# Fitting an antibody to an ArsR-type helix-turn-helix protein

How can a binder cover small hydrophobic side chains when charged residues lie all around them? This site on an HTH arsR-type domain-containing protein from Sphingomonadaceae mixes alanine, methionine and isoleucine with carboxylates and arginines, which are costly to bury without a partner.

Target sequence: MNALQVMSALAQTSRFEAFRVLVDALPEGMASSDIAAAIDTTPNTMSAHLAILERAGLVSSEKIGRSVIYRAETSTAEGLSEFLAHACQRGRTARKRHPAA

Starting antibody Fv: VH: DVQLQESGPSLVKPSQTLSLTCSVTGDSMTYGAFSWIRKFPGNRLEYMGYVSYKGRAYYNPSLKSRISITRDTSKNQYYLDLNSVTTEDTATYYCANLVLSYWGQGTLVTVSA VL: DIVLTQSPATLSVTPGNSVSLSCRASQSDDEGLHWYQQKSHESPRLLIKFDSELASGIPSRFSGSGSGTDFTLSINSVETEDFGMYFCQQRPDGQYTFGGGTKLEIK

Predicted structure:
């Protein structure tokens, strides 16, 4: 997991909102046009944002018939959360330390 | 669990405004878009519109001059106002999420003098 | 605007027999087509999403098929609990729309 890439992908209002909408839509997921409708943007703009999120591992896509369905990959976001928590713990010295697995 | 529940008057007089509330419970966050749908006595469904994650409303063109969909995210409530009703607006009214995978139980509204 | 036309309006069937319900769109669209069931005194329930995918908790006797403008909901070996209304739904051009419905009733 590339923490900087994940943070960069989430560091835009529409991408952050799309990720949150997709978390709420688990496990079913959503088509890009429905995600776009939920956050007041266009399907073309949403497709571009979803590509950035997918490259960062924050969402995955699946073709179901003729539709492309996106789902949030919460493990990626949880990995970032653990990375940040570990970084903060190193400053306290009272906490367990170990190499990243 | 997420629950949606419609509430409001069951009887409205012609020319008045029909006002309904959708309460979303079982979740402390209001990140999503919510729809209003109605079912007429002849079993026909009509999609009325939705309010987006950011509070912008989108309406069925056939209702555009009479409908308002709003929200209060601090109460996790979503509102339908339909102006100038007639007996043809008698229906069961549902709220649902944007993609229509979760529905409220519905509330029957009769428009009668 | 896309109009969804369902046929037949009413379908009478003896439990144990199989049926097919038709939904026709007035024009082709790349959005998925979905199917809903509504039994008496209940809210609509999602059955089939994106043309053919079963929604969570839906029995495998239900299936969806079709593409372009012609879509079919099939119920293999109808059970007494299956009677009620069936609606197709699509979101053409950013507007959600329903078909007129098919009533499935006991023969």
């Amino acid at each position: 997991m590339n923490a900087l890439q994940v943070m960069s992908a989430l560091a835009q209002t529409s991408r952050f909102e799309a990720f949150r909408v997709l978390v709420d839509a688990l496990p079913e997921g959503m088509a890009s046009s429905d995600i776009a409708a939920a956050i007041d943007t266009t399907p073309n703009t949403m497709s571009a944002h979803l590509a950035i999120l997918e490259r960062a591992g924050l969402v995955s896509s699946e073709k179901i018939g003729r539709s492309v369905i996106y789902r949030a990959e919460t493990s990626t976001a949880e990995g970032l959360s653990e990375f940040l928590a570990h970084a903060c713990q190193r400053g306290r010295t009272a906490r367990k330390r170990h190499p990243a697995a | 669990d997420v629950q949606l529940q419609e509430s409001g008057p069951s009887l409205v007089k012609p020319s008045q405004t029909l006002s309904l509330t959708c309460s979303v419970t079982g979740d402390s966050m209001t990140y999503g878009a919510f729809s209003w749908i109605r079912k007429f006595p002849g079993n026909r469904l009509e999609y009325m519109g939705y309010v987006s994650y950011k509070g912008r409303a989108y309406y069925n063109p056939s209702l555009k001059s009479r409908i308002s969909i709003t929200r209060d995210t601090s109460k996790n409530q979503y509102y339908l106002d339909l102006n100038s009703v007639t007996t043809e607006d008698t229906a069961t009214y549902y709220c649902a999420n944007l993609v229509l995978s979760y529905w409220g139980q519905g509330t029957l509204v009769t428009v009668s003098a | 605007d896309i109009v969804l036309t369902q046929s037949p309006a009413t379908l009478s069937v003896t439990p144990g027999n199989s049926v097919s319900l038709s939904c026709r769109a007035s024009q082709s669209d790349d959005e998925g087509l979905h199917w809903y069931q509504q039994k008496s005194h209940e809210s609509p329930r999602l059955l089939i999403k994106f043309d053919s995918e079963l929604a969570s908790g839906i029995p495998s006797r239900f299936s969806g098929s079709g593409s372009g403008t012609d879509f079919t909901l099939s119920i293999n070996s109808v059970e007494t609990e299956d009677f009620g209304m069936y609606f197709c739904q699509q979101r053409p051009d950013g507007q959600y729309t329903f078909g007129g419905g098919t009533k499935l009733e006991i023969k």

All structures and binding effects here are computed predictions, not laboratory measurements. Binder residues are marked VH or VL and numbered sequentially along each chain; unmarked residues belong to the target. Each mutant is made from the baseline, the best design so far.

## Mutant 1

What follows from phenylalanine in place of VH Tyr31 and threonine in place of VH Val99?

Prediction: Binding is essentially unchanged in the model, and the baseline stays. VH Phe31 loses tyrosine's hydrogen bond and packing with Arg20, while VH Thr99 rests against Met30 and Asp34 as valine does. The Arg20 contact seems dispensable here.

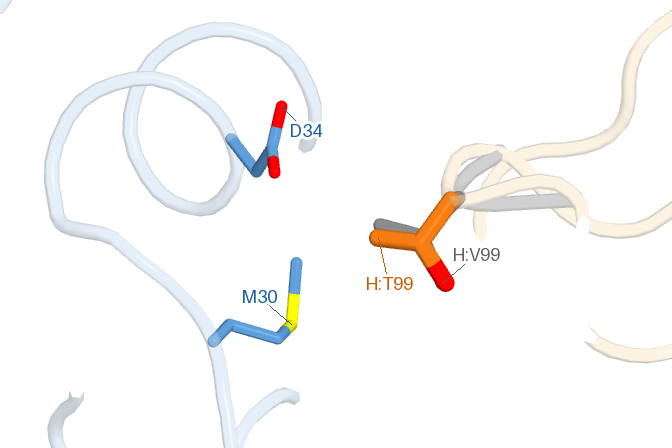
Threonine (orange) in place of VH Val99 (gray), with target Met30 and Asp34 (blue). Only one of the repeated predictions is pictured each time, with dashes for its possible hydrogen bonds; a bond that most other predictions lack is treated as absent in the text.

## Mutant 2

What about lysine in place of VH Tyr31, aspartate in place of VH Ser52 and tryptophan in place of VH Tyr58?

Prediction: Predicted affinity decreases sharply, and no reliable complex emerges. In the baseline, VH Tyr31 hydrogen-bonds to Arg20, and the other two to Asp40. Placing like charges beside both target residues plausibly causes repulsion.

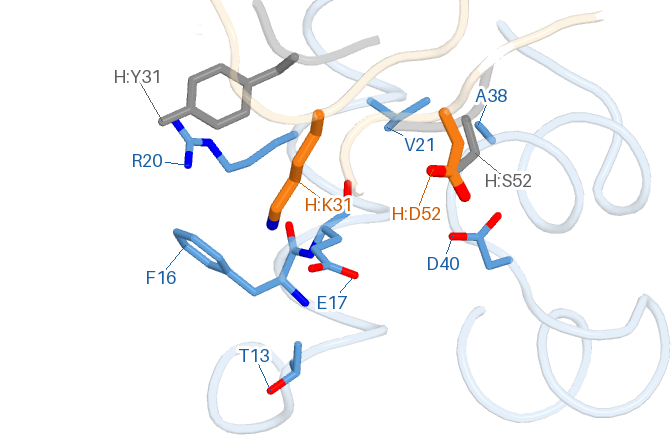
VH Lys31 and VH Asp52 overlaid on the baseline pose, with target Arg20 and Asp40.

## Mutant 3

How does the binder fare with aspartate in place of VH Tyr31 and tyrosine in place of both VH Ala33 and VL Gly32?

Prediction: Predicted binding is greatly reduced, and the pose is uncertain. Aspartate could in principle pair with Arg20. However, VH Ala33 sits against Ala38 and VL Gly32 grazes Arg66 and Ser67, so the new rings may lack room.

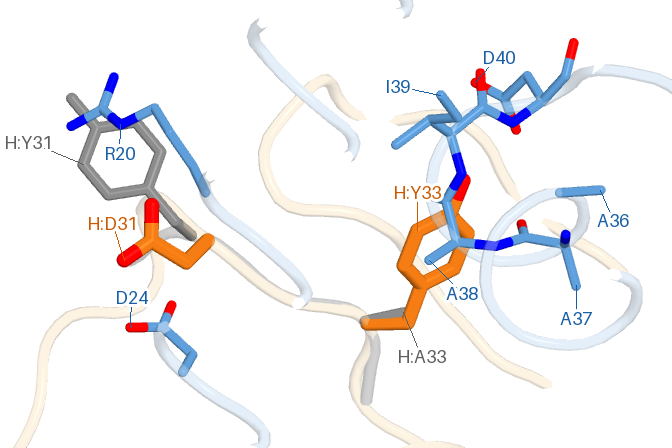
VH Tyr33 and VH Asp31 overlaid on the baseline pose, with target Arg20 and Ala38.

## Mutant 4

What happens with valine in place of VH Ser52, tyrosine in place of VL Glu31 and asparagine in place of VL Arg91?

Prediction: The predicted effect is strongly negative, with no dependable docking. Valine lacks the hydroxyl that bonds to Asp40, asparagine cannot keep the Asp34 salt bridge, and tyrosine replaces a hydrogen-bond partner of Ser33. Unsatisfied target carboxylates are a possible cause.

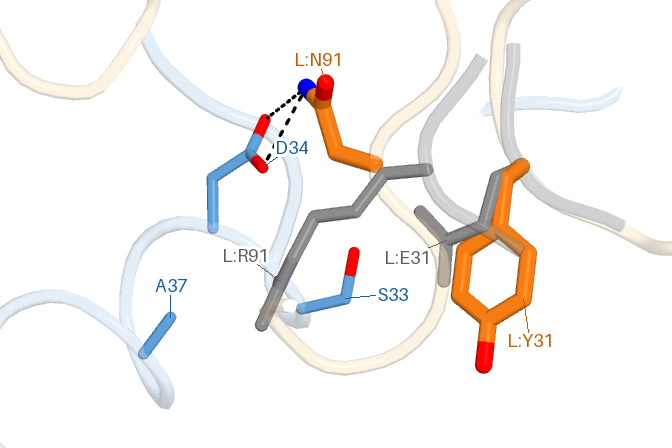
The swaps to VL Tyr31 and VL Asn91, with target Ser33 and Asp34.

## Mutant 5

What comes of glycine in place of VH Ser52, with isoleucine, lysine and methionine in place of VL Asp30, VL Leu33 and VL Glu53?

Prediction: These swaps are predicted to impair binding severely, leaving the binder's placement unresolved. Glycine removes a hydroxyl partner of Asp40, and methionine alters a contact with Ile64. The other two positions only brush the target, though lysine might unsettle its own loop.

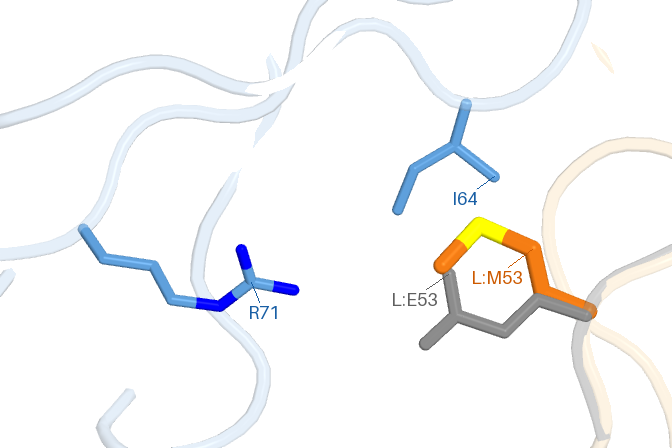
Methionine in place of VL Glu53, overlaid on the baseline pose, with target Ile64 and Arg71.

## Mutant 6

What about arginine in place of VH Lys54 and histidine in place of VL Gly94?

Prediction: Predicted binding is improved, and both swaps enter the baseline. Arginine keeps lysine's salt bridge to Glu17 and adds hydrogen bonds to Ser14 and the Ile39 backbone, as its broad guanidinium group can serve several acceptors. VL His94 reaches Ala37, where glycine has no lasting contact. Either swap may contribute.

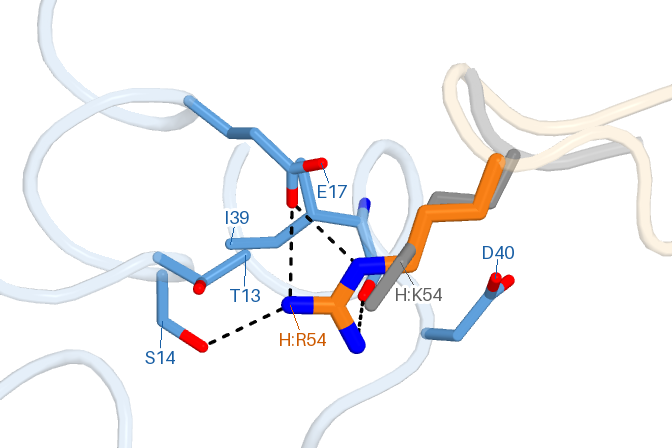
Arginine in place of VH Lys54, with target Ser14, Glu17 and Ile39.

## Mutant 7

What follows from tryptophan in place of VH Leu98 and arginine in place of VL Gly32?

Prediction: Predicted affinity decreases steeply. Tryptophan adds Met30 to leucine's contacts with Ala37 and Ala38, but the binder shifts, and VH Ala33 and VH Tyr50 lose their packing on those alanines. VL Arg32 hydrogen-bonds to Ser67 and the Ile64 backbone, yet lies near Arg66. Crowding and repulsion may outweigh the added contacts.

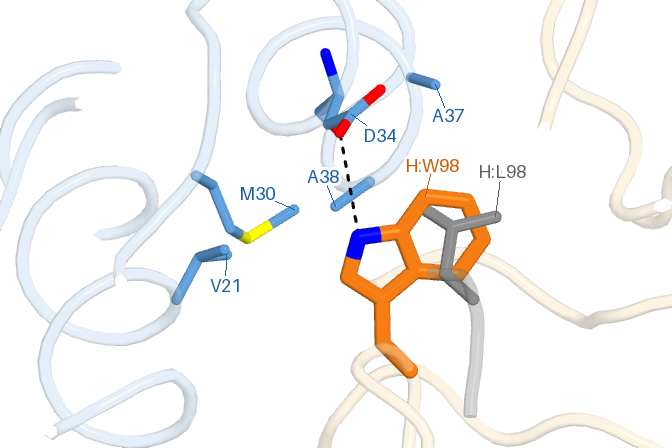
Tryptophan in place of VH Leu98, with target Met30, Ala37 and Ala38.

## Mutant 8

How do leucine in place of VH Tyr58 and lysine in place of VL Phe50 fare?

Prediction: The predicted effect is negative. Asp40 loses its hydrogen bonds from VH Tyr58 and VH Ser52, although it gains a salt bridge with VH Arg56. Lysine hydrogen-bonds to Ser67 but gives up the ring's contact with Ile69. The new polar pairings apparently fail to compensate.

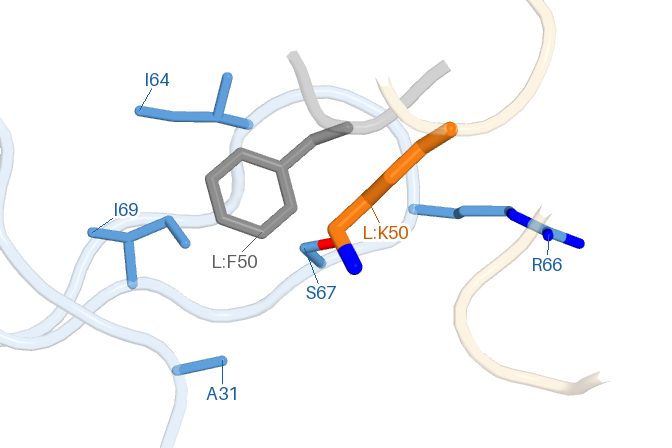
Lysine in place of VL Phe50, with target Ser67 and Ile69.

## Mutant 9

What happens with glycine in place of VH Ser52, isoleucine in place of VL Leu33 and aspartate in place of both VH Tyr53 and VL Glu53?

Prediction: Predicted binding is much reduced, without a trustworthy pose. Asp40 again loses a hydroxyl partner, and VH Asp53 puts charge where tyrosine covers Val21 and Ile39. Both seem likelier causes than the conservative VL swaps near Arg66 and Ile64.

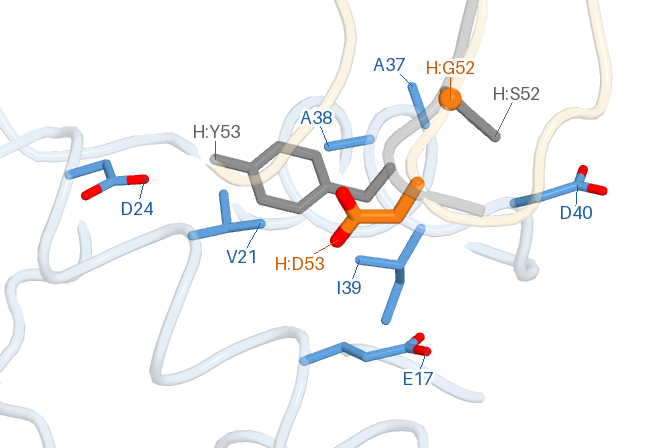
The swaps to VH Asp53 and VH Gly52, with target Val21, Ile39 and Asp40.

## Mutant 10

What comes of lysine, proline, isoleucine and phenylalanine in place of VH Ser28, VH Tyr31, VH Arg54 and VH Leu98, respectively?

Prediction: The combination is predicted to impair binding greatly, and its geometry is uncertain. Isoleucine cannot reproduce arginine's polar bonds to Ser14, Glu17 and Ile39, and proline may distort the loop facing Arg20. The swaps near Asp24 and Ala37 cannot be judged separately.

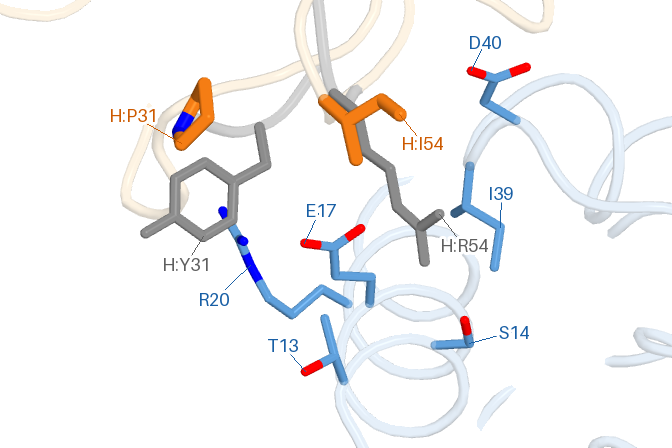
The swaps to VH Ile54 and VH Pro31, with target Ser14, Glu17 and Arg20.

## Mutant 11

What about asparagine in place of VH Val99 and histidine in place of VL Glu31?

Prediction: Predicted affinity decreases markedly. Asparagine loses valine's packing against Asp34 and only skims the loop around Met30. Histidine keeps the Ser33 hydrogen bond, but the backbone bond to Arg66 disappears. VH Leu98 also leaves Ala37, suggesting a wider loss of fit.

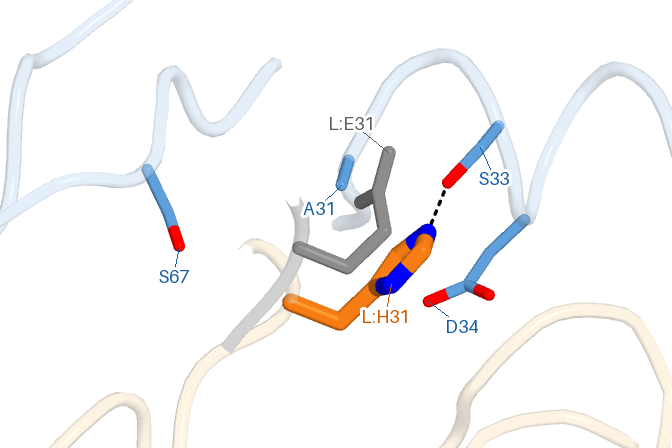
Histidine in place of VL Glu31, with target Ser33 and Asp34.

## Mutant 12

What follows from phenylalanine in place of VH Leu98, serine in place of VL Gly32 and leucine in place of VL Glu53?

Prediction: The predicted effect is positive, and all three swaps join the baseline. Phenylalanine retains Ala37 and Ala38 while extending to Met30 and Asp34. Serine hydrogen-bonds to Ser67 without bringing charge near Arg66. Leucine keeps the Ile64 contact and meets Glu28, as VL Leu46 and VL Lys49 now do; removing a carboxylate may let this acidic loop approach.

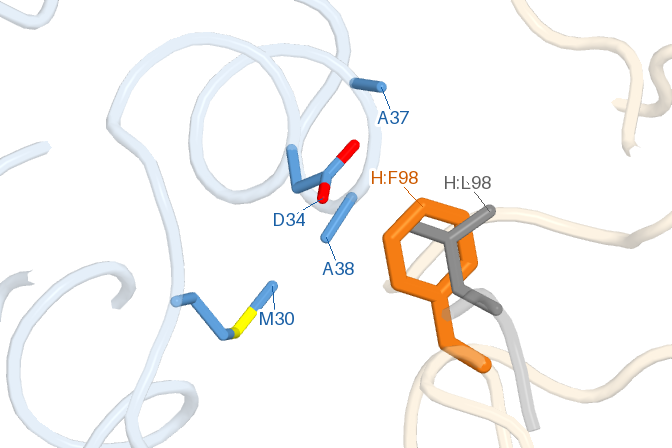
Phenylalanine in place of VH Leu98, with target Met30, Asp34, Ala37 and Ala38.

## Mutant 13

How do isoleucine in place of VH Met29 and leucine in place of VH Phe98 fare?

Prediction: Predicted binding is reduced. Leucine still covers Ala37 and Ala38 but falls short of Met30 and Asp34. This supports a role for the ring, although isoleucine also loses methionine's contact with Arg20.

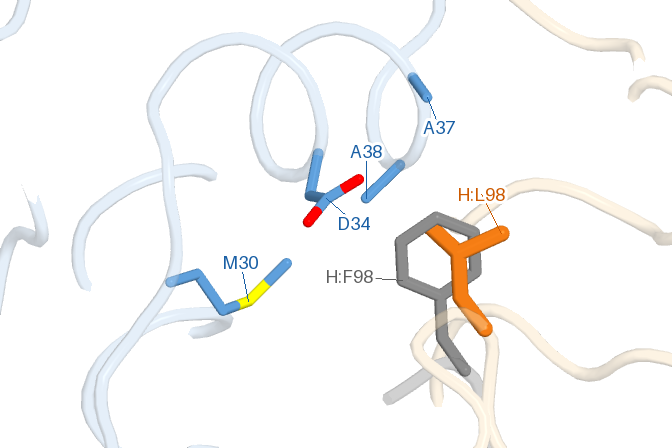
Leucine in place of VH Phe98, with target Met30, Asp34, Ala37 and Ala38.

## Mutant 14

What happens with serine in place of VH Tyr58, isoleucine in place of VL Ser28 and leucine in place of VL Phe50?

Prediction: Predicted affinity decreases sharply. Serine appears too short for tyrosine's hydrogen bond to Asp40. Leucine holds Ile64 and Ile69 but loses the ring's contacts with Gly29 and Met30. Neither residue at VL position 28 steadily engages the target.

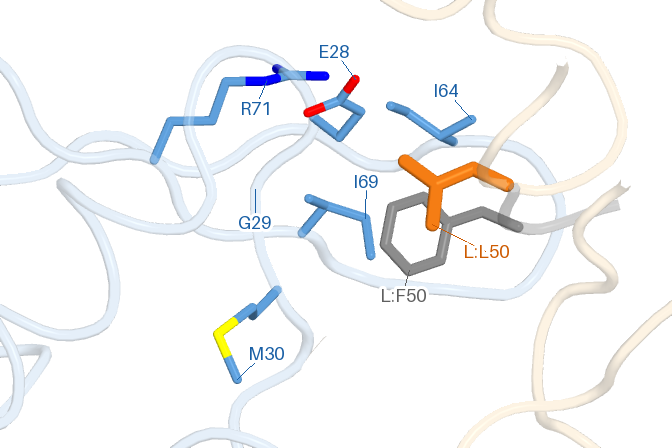
Leucine in place of VL Phe50, with target Gly29, Met30, Ile64 and Ile69.

## Mutant 15

What comes of valine in place of VH Tyr53, serine in place of both VL Asp29 and VL Glu31, and glutamate in place of VL Pro92?

Prediction: Predicted affinity increases, making this mutant the baseline. Valine trades packing on Val21 for Glu17 and Ala38, keeping Ile39 and the backbone hydrogen bond with Ala38. Both serines preserve backbone bonds to Arg66, VL Glu92 makes no lasting contact, and VL Lys49 gains a hydrogen bond to the Gly29 backbone. These contacts do not single out a cause.

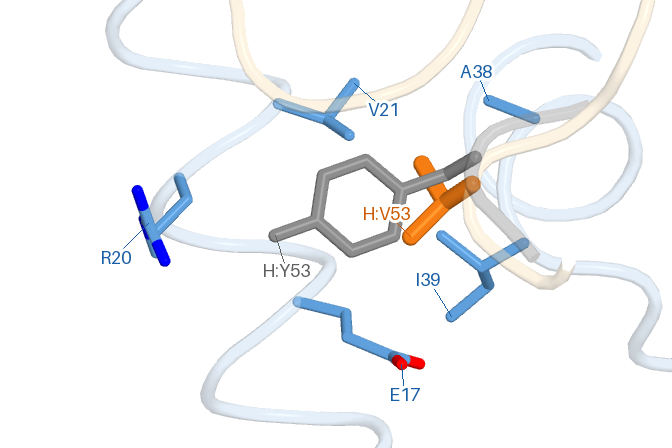
Valine in place of VH Tyr53, with target Glu17, Val21, Ala38 and Ile39.

## Mutant 16

What about leucine in place of VH Tyr50, threonine in place of VH Arg54 and arginine in place of VH Asn97?

Prediction: The predicted effect is strongly negative, and no clear binding mode remains. Leucine lacks tyrosine's hydroxyl for the Ala37 backbone, and threonine cannot form the Glu17 salt bridge. Those losses may explain the result; arginine also adds bulk where asparagine just grazes Asp24.

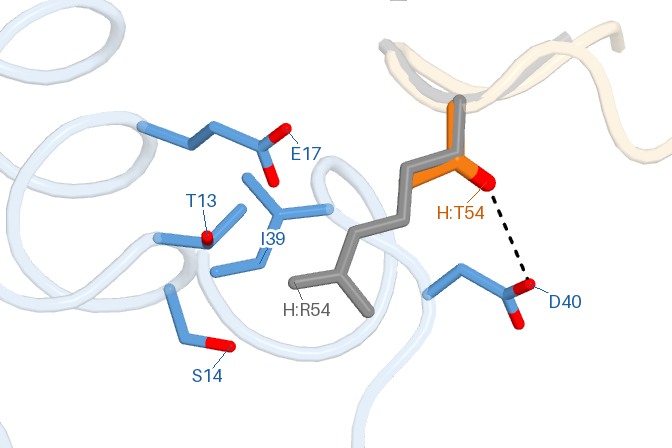
Threonine in place of VH Arg54, with target Ser14, Glu17 and Ile39.

## Mutant 17

What follows from phenylalanine and threonine in place of VH Val99 and VH Ser101, with histidine and arginine in place of VL Ser32 and VL Ser56?

Prediction: This set is predicted to impair binding. Phenylalanine loses valine's packing against Ala25 and Met30, and threonine drops a marginal contact with Asp24. Both VL swaps keep their existing partners, which points to VH position 99 as the likeliest cause.

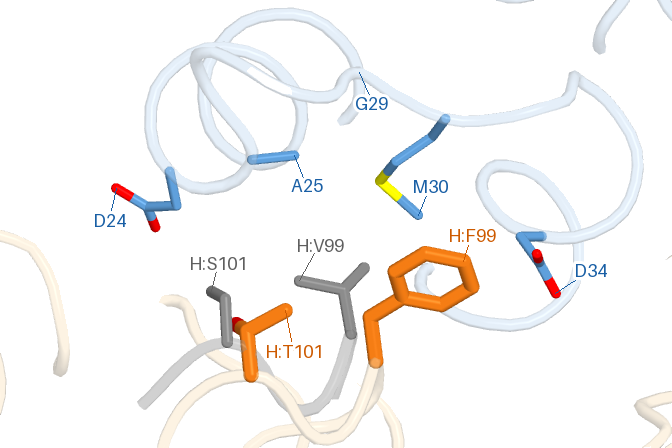
The swaps to VH Phe99 and VH Thr101, with target Asp24, Ala25 and Met30.

## What this target wants

Mutant 15, which also carries the swaps of mutants 6 and 12, is the best design, with predicted binding greatly improved over the start and a confidently modelled interface.

Final sequence: VH: DVQLQESGPSLVKPSQTLSLTCSVTGDSMTYGAFSWIRKFPGNRLEYMGYVSVRGRAYYNPSLKSRISITRDTSKNQYYLDLNSVTTEDTATYYCANFVLSYWGQGTLVTVSA VL: DIVLTQSPATLSVTPGNSVSLSCRASQSSDSSLHWYQQKSHESPRLLIKFDSLLASGIPSRFSGSGSGTDFTLSINSVETEDFGMYFCQQREDHQYTFGGGTKLEIK

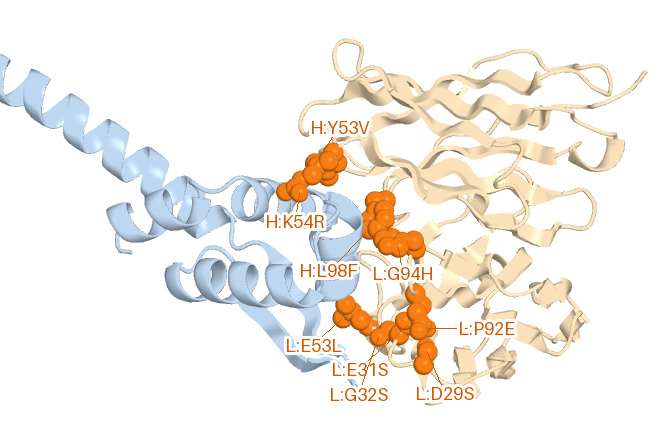
The final complex, with the target pale blue, the binder pale orange and changed side chains as orange spheres.

Because swaps always come in groups, individual preferences are inferences. On the target's helices, the predictions favor VH Arg54 for Ser14 and Glu17, hydroxyls at VH Ser52 and VH Tyr58 for Asp40, and VL Arg91 for Asp34. Hydrophobic side chains seem to need the proper size: VH Phe98 across Met30, Ala37 and Ala38, compact VH Val99 beside it, and VH Val53 against Ile39.

On the loops and strands, they favor aromatic VL Phe50 spanning Met30, Ile64 and Ile69, uncharged VL Leu53 beside Glu28, and small, polar VL Ser32 for Ser67. Arg66 is held by backbone hydrogen bonds and a salt bridge with VL Asp51.

The predictions disfavor removing Asp40's hydroxyl partners, placing like charges near Asp40 or Arg66, and adding too much bulk, such as tryptophan at VH position 98 or phenylalanine at VH position 99.